# Fitting a helical minibinder to a 4Fe-4S binding protein

A phenylalanine sits on a helix of our target, with a leucine beside it and a histidine in the loop just before. The target is a 4Fe-4S binding protein from a Chloroflexota bacterium, and facing that aromatic ring is an 87-residue minibinder. Every structure and binding effect here is computed rather than measured.

Target sequence: MGGSMEDGAPGAWEVLVNNRACENKQTCIDVCPTDVFDMLPATVRHPLFWLKIKAHGGQQAVPVREESCIGCMECVTACPELAITVTRRVAS

Starting binder: MSMEEMARMAGDYVRESSEEGAKFWEEVAPDLMDLIKGGKLKEAADFFKDRLDGHKEFVKDNMTPANEDAFAMMNTFLEIMEMAAAS

This is the structural model for those sequences.
């Protein structure tokens, strides 16, 4: 009976946040049932993307607990910038 | 950094990201830059927003990473102009 996920193992779902689009609206935090995201300091490299996100408070969503994702797509639907992609991870 | 310098940076990014984005940028850039050079930032933002809303429909119908990346930069530049015009 397998079914256990080890700490640090990839989950069934890949969760990506496009940090060129994310504007710190935090809707993903509000709707995620399994607490996948934290708001962390922005890491965008381009000066214009940086200037925009600084004006929005300097933080962007990061899927720090990706393995907790259940594939509900609530974060994708709720994000006004369409910054979040959730796809089923392809098994090896 | 001036608004003119930021427009140049945005245009460079768009041209490197997407052929379709580059074509759109070149079509709007002359009028956009005239407004920016004239200090008419509110008018520049309103003009660019109207044109970019139209281009957004093209991007929705042609969703590639290149087109989305160019659109993200153009939307970012629009927001920078809007912020500057509001201050």
């Amino acid at each position: 009976m397998g079914g256990s996920m080890e700490d640090g193992a990839p989950g069934a779902w890949e969760v990506l946040v496009n940090n060129r689009a994310c504007e710190n609206k935090q809707t993903c935090i509000d709707v995620c049932p399994t607490d996948v995201f934290d708001m962390l300091p922005a890491t965008v490299r381009h000066p214009l993307f940086w200037l925009k996100i600084k004006a929005h408070g300097g933080q962007q969503a990061v899927p720090v607990r990706e393995e907790s994702c259940i594939g509900c797509m609530e974060c994708v639907t709720a994000c006004p910038e369409l910054a979040i992609t959730v796809t089923r991870r392809v098994a090896s | 950094m001036s608004m003119e310098e930021m427009a140049r940076m945005a245009g460079d990014y768009v041209r490197e990201s997407s052929e379709e984005g580059a074509k759109f940028w070149e079509e709007v850039a002359p009028d956009l830059m005239d407004l920016i050079k004239g200090g008419k930032l509110k008018e520049a933002a309103d003009f660019f927003k109207d044109r970019l809303d139209g281009h957004k429909e093209f991007v929705k119908d042609n969703m590639t990473p290149a087109n989305e990346d160019a659109f993200a930069m153009m939307n970012t530049f629009l927001e920078i102009m809007e912020m500057a015009a509001a201050s």

The ring is target Phe49. At the start, binder Tyr13 meets it from helix 1, and Ala72, Met73 and Thr76 meet it from helix 4. Each candidate makes one swap in the reference, meaning the best design so far, and is compared with it.

## A10F

Problem: Would A10F leave the binder holding the target any differently from the starting design?

Solution: Yes, far more weakly, by prediction. Binder Ala10, in helix 1, only grazes target Leu48. With phenylalanine there, the binder cannot be placed on the target with confidence. The ring may be too bulky, but we have no reliable contacts to confirm that.

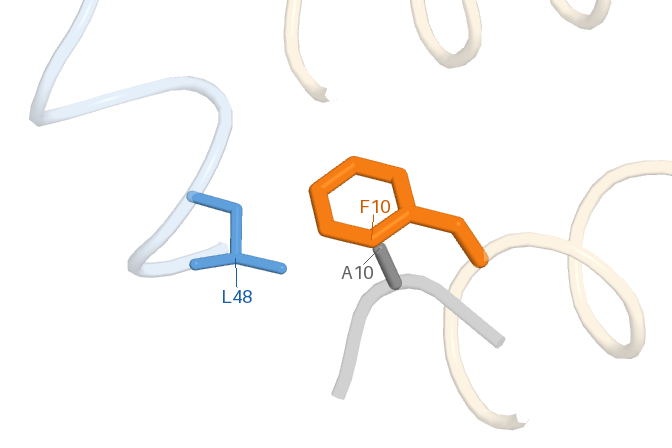
A10F beside target Leu48, with the old side chain gray, the new one orange and the target residue blue. These views use one predicted model apiece and draw its polar contacts as dashes; the description keeps to bonds found in a majority of the models.

## Y13K

Problem: What consequence would you predict from Y13K for target engagement?

Solution: Probably weaker engagement. Binder Tyr13 rests against target His46 and Phe49, whereas lysine keeps only His46. Binder Asp69 also stops packing against target Arg20. A slender, charged chain seems a poor substitute for a ring beside Phe49.

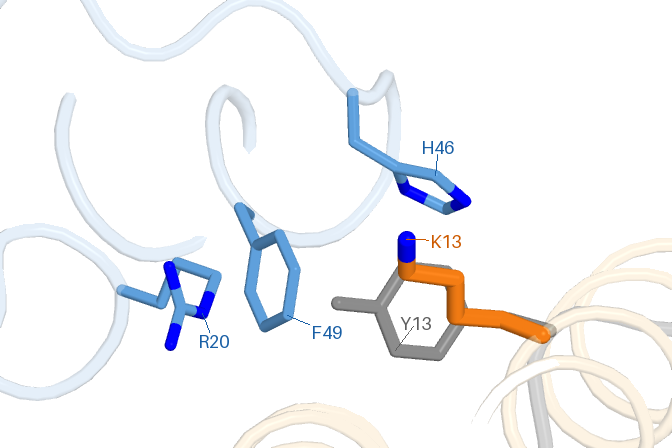
Y13K with target Arg20, His46 and Phe49.

## E68Q

Problem: Would E68Q disrupt binding to the target?

Solution: No, it enhances predicted binding. Binder Glu68, in helix 4, has no steady partner, but glutamine hydrogen-bonds to the backbone of target Leu82, plausibly because its amide can donate a bond that a carboxylate cannot. Binder Lys56 and Val59 also settle against Leu82, and Lys56 bonds to the backbone of target Pro80. This candidate becomes the reference.

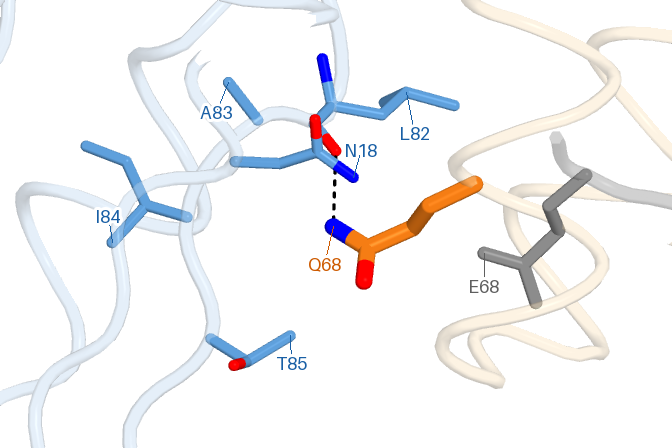
E68Q with target Asn18 and Leu82 through Thr85.

## M73F

Problem: How would M73F change the interaction with the target?

Solution: It is expected to weaken it greatly. Binder Met73 lies against target His46, Leu48 and Phe49, and phenylalanine touches the same three. Elsewhere, binder Tyr13 gains a hydrogen bond to target Arg20, but binder Met6, Met9 and Asn75 lose contacts with target Leu48, Pro47 and Glu23, respectively. The rigid ring may push its neighbours out of place.

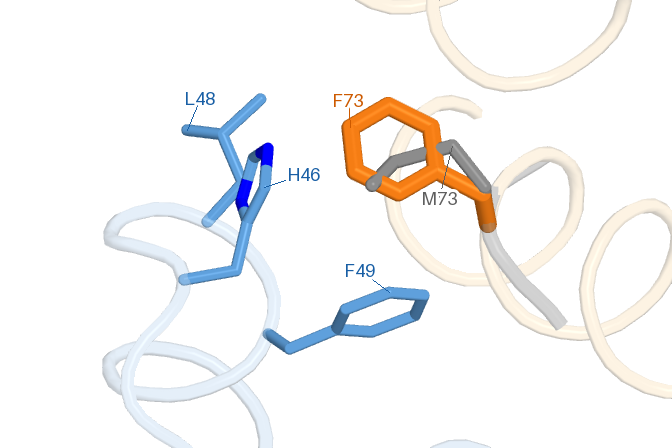
M73F with target His46, Leu48 and Phe49.

## Q68R

Problem: Is the Q68R candidate a stronger binder than the reference?

Solution: No, it is modelled as weaker. The hydrogen bond from binder position 68 moves from the backbone of target Leu82 to that of Ala83. Being a donor is apparently not enough, and arginine's length or charge may suit this loop less well.

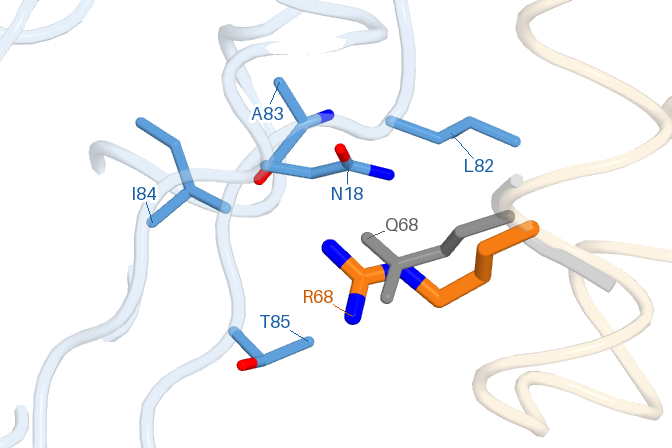
Q68R near target Asn18, Leu82 and Ala83.

## A10M

Problem: Which tag fits the A10M candidate: better, worse or tie?

Solution: A predicted tie, so the binder keeps Ala10. Methionine, like alanine, merely brushes target Leu48. Recalling phenylalanine, we can infer that this position tolerates a flexible chain better than a rigid ring, without rewarding the extra size.

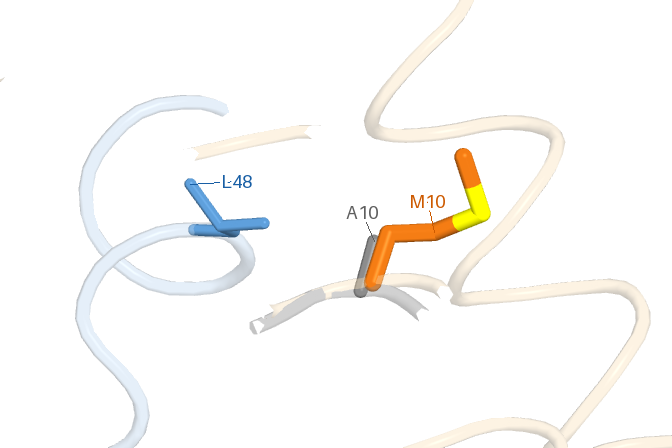
A10M beside target Leu48.

## M73Q

Problem: Would M73Q make the binder engage the target any differently from the reference?

Solution: Yes, computed binding is much weaker. Glutamine keeps target Phe49 but lets go of His46 and Leu48. It is nearly as long as methionine, so its polar tip is the likely difficulty on this largely nonpolar patch.

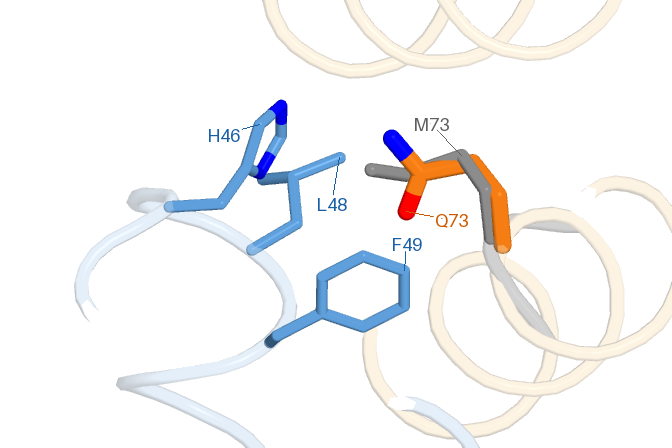
M73Q facing target His46, Leu48 and Phe49.

## I80K

Problem: What do you expect I80K to do to target engagement?

Solution: Weaker engagement is predicted. Binder Ile80, in helix 4, nestles against target Leu48 and Leu51, while lysine scarcely reaches Leu51. Binder Met9 also loses target Pro47, and binder Asn75 its hydrogen bond to target Glu23. Two leucines presumably offer little to a charged group.

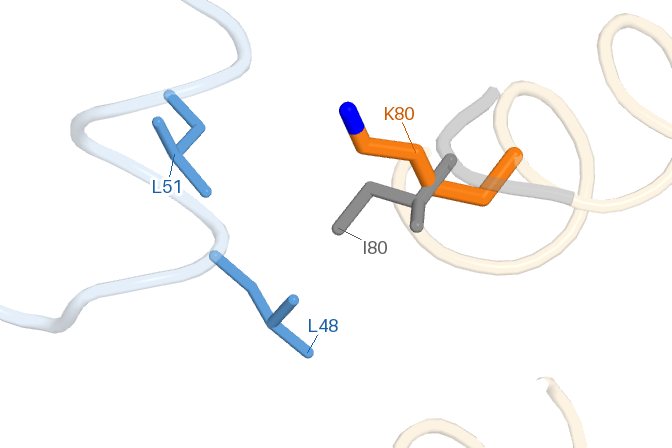
I80K with target Leu48 and Leu51.

## E79H

Problem: Would E79H disturb binding?

Solution: Yes, modelled binding weakens. Binder Glu79, in helix 4, leans on target Lys52 and hydrogen-bonds to target His56, but lies near the like charge of target Glu23. Histidine removes that repulsion, keeps both contacts and adds packing against His56. The contacts therefore do not explain the decline.

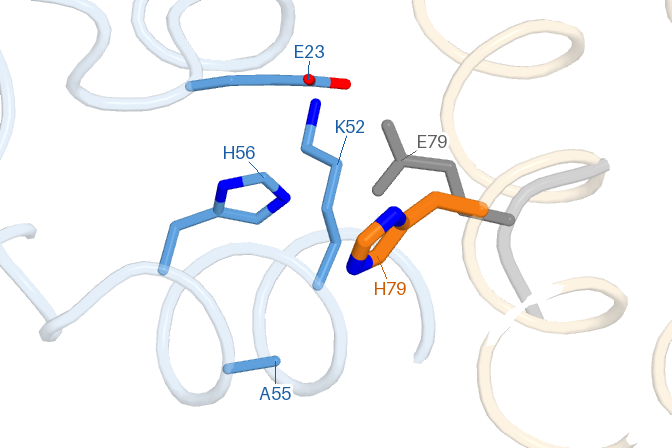
E79H among target Glu23, Lys52, Ala55 and His56.

## K56L

Problem: How would K56L alter the interaction?

Solution: Its predicted strength hardly changes, and the reference stands. Binder Lys56, in helix 3, bonds to the backbone of target Pro80 and touches Leu82, while leucine makes no lasting contact. Binder Val59 loses Leu82 too, and binder Met9 loses target His46 and Leu48. These contacts may contribute little, or something unseen may offset their loss.

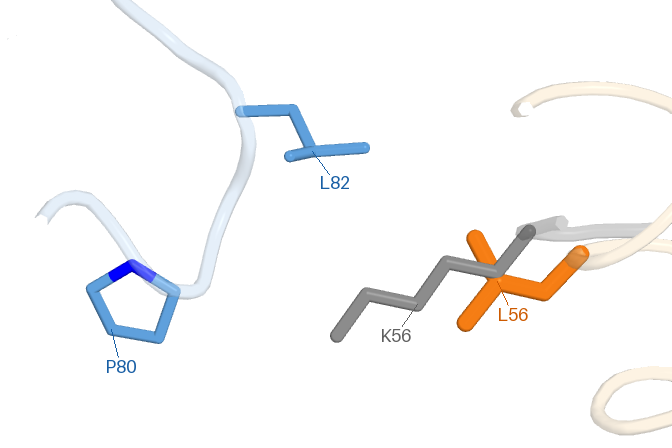
K56L with target Pro80 and Leu82.

## D61K

Problem: Does the D61K candidate bind more strongly than the reference?

Solution: Yes, by prediction it does. Neither aspartate nor lysine at this helix 3 position holds a target contact, and binder Met9 loses its packing against target His46, so the contacts leave the gain unexplained. Longer-range electrostatics is one possibility. D61K joins E68Q in the reference.

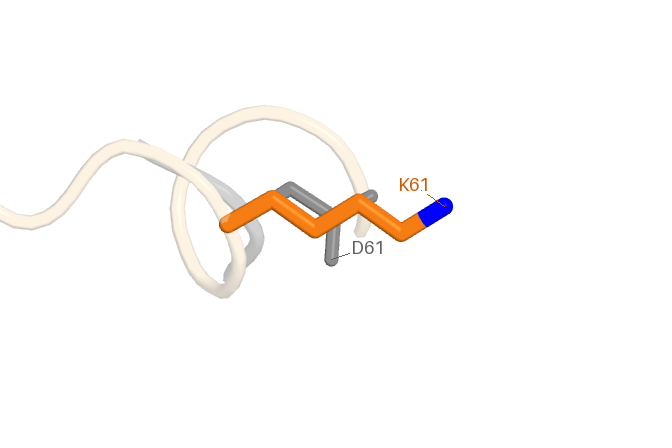
D61K, with no target residue close enough to draw.

## Q68E

Problem: Would you tag the Q68E candidate better, worse or tie?

Solution: Worse, as computed. Binder Gln68 touches target Asn18 and bonds to the Leu82 backbone, and glutamate does neither. Binder Lys56 and Val59 again lack their contacts with that target loop. The reversal supports the idea that glutamine helps seat helix 3 there.

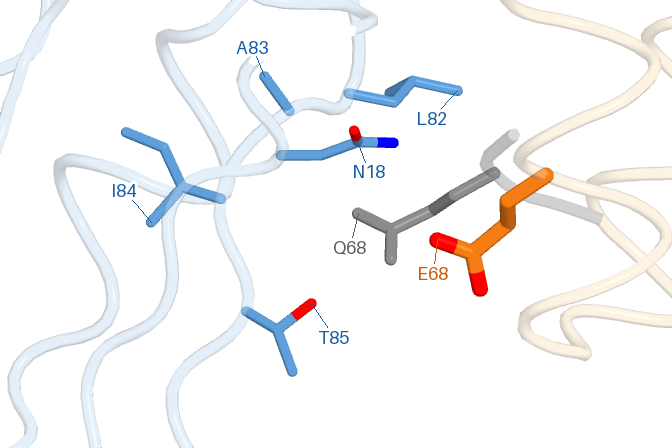
Q68E facing target Asn18 and Leu82 through Thr85.

## M73V

Problem: With M73V, would the binder hold the target any differently?

Solution: Yes, it is expected to hold more weakly. Of methionine's target partners, valine retains Phe49 and loses His46 and Leu48. It is nonpolar, but probably too short to span the patch.

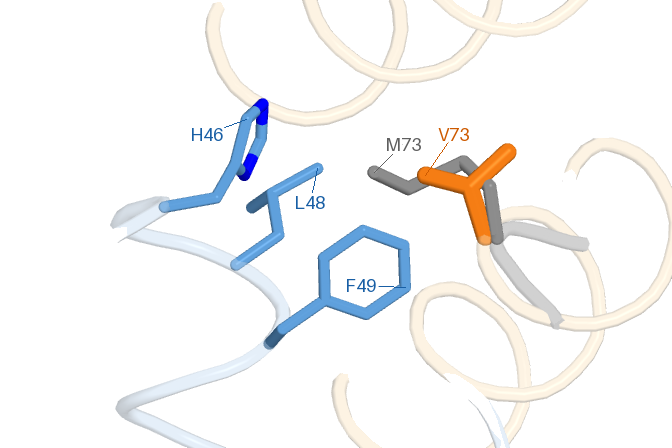
M73V beside target His46, Leu48 and Phe49.

## F71V

Problem: What follows from F71V for target engagement?

Solution: Far weaker engagement is predicted. Binder Phe71, in helix 4, lies against target Leu82, whereas valine finds no steady partner. Binder Lys56 and Val59 also leave Leu82, and the bond to target Pro80 disappears. Since K56L sheds those same neighbouring contacts and ties, the missing ring is the likelier cause, through its own packing or its support of the fold.

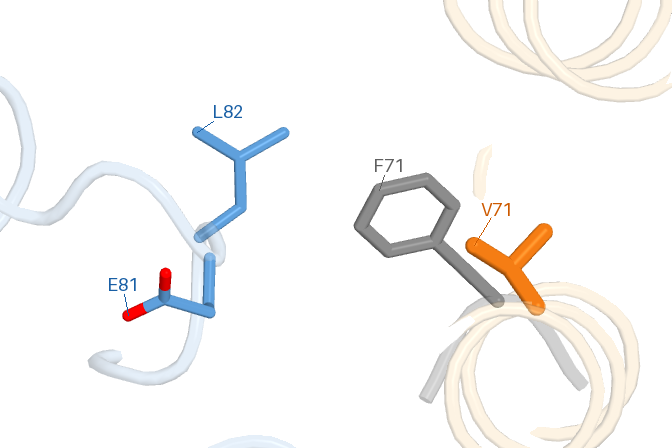
F71V with target Glu81 and Leu82.

## P65E

Problem: Would P65E disrupt the binder's hold on the target?

Solution: No, computed binding improves. Binder Pro65, early in helix 4, has no persistent target contact, while glutamate forms a salt bridge with target Arg20. Binder Asp69 stops packing against that arginine but keeps its own salt bridge. The added charge pair plausibly accounts for the gain, and P65E enters the reference.

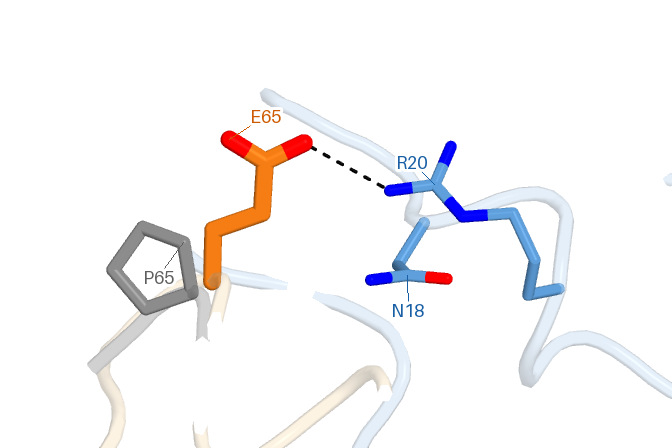
P65E with target Asn18 and Arg20.

## I80S

Problem: How would I80S affect the interaction with the target?

Solution: It would weaken it, as modelled. Serine gives up isoleucine's contacts with target Leu48 and Leu51, and binder Asn75 loses its bond to target Glu23. Together with lysine, this suggests that the position needs nonpolar bulk.

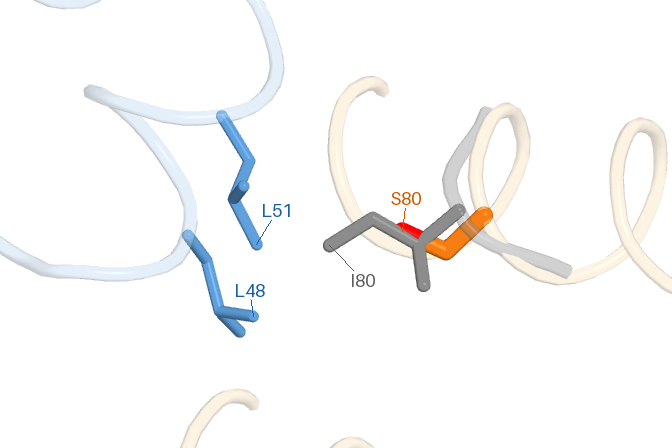
I80S facing target Leu48 and Leu51.

## D61K+P65E+E68Q

The best design overall carries D61K+P65E+E68Q. It is predicted to bind far better than the start, with a confidently modelled interface.

Final binder: MSMEEMARMAGDYVRESSEEGAKFWEEVAPDLMDLIKGGKLKEAADFFKDRLDGHKEFVKKNMTEANQDAFAMMNTFLEIMEMAAAS

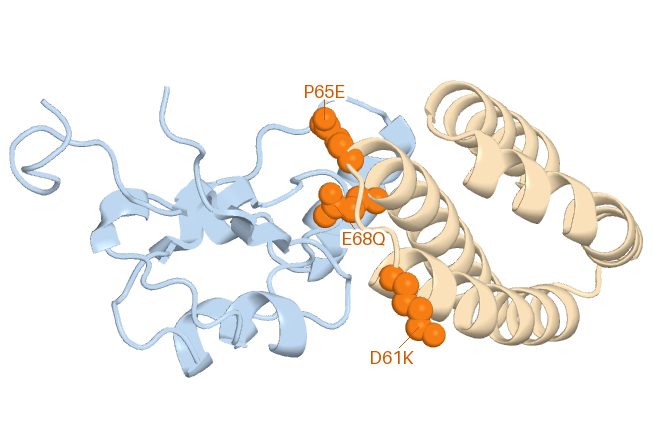
The whole final complex, with the target pale blue, the binder pale orange and the side chains changed by D61K+P65E+E68Q as orange spheres.

So what does this target want? Around its Leu48, Phe49 and Leu51, the predictions favor well-fitted, largely nonpolar binder side chains: an aromatic ring at 13, flexible methionine at 73 and isoleucine at 80. At target Leu82, they favor phenylalanine at binder position 71 and a neutral amide at 68 that bonds to the backbone. Target Arg20 pairs with acids at binder positions 65 and 69. Binder Lys61 and Glu79 are also preferred to the alternatives seen, for reasons the contacts do not reveal.

On the binder, the predictions advise against phenylalanine at 10, lysine at 13, either charge at 68, a small side chain at 71, a short, polar or rigid one at 73, and a polar or charged one at 80.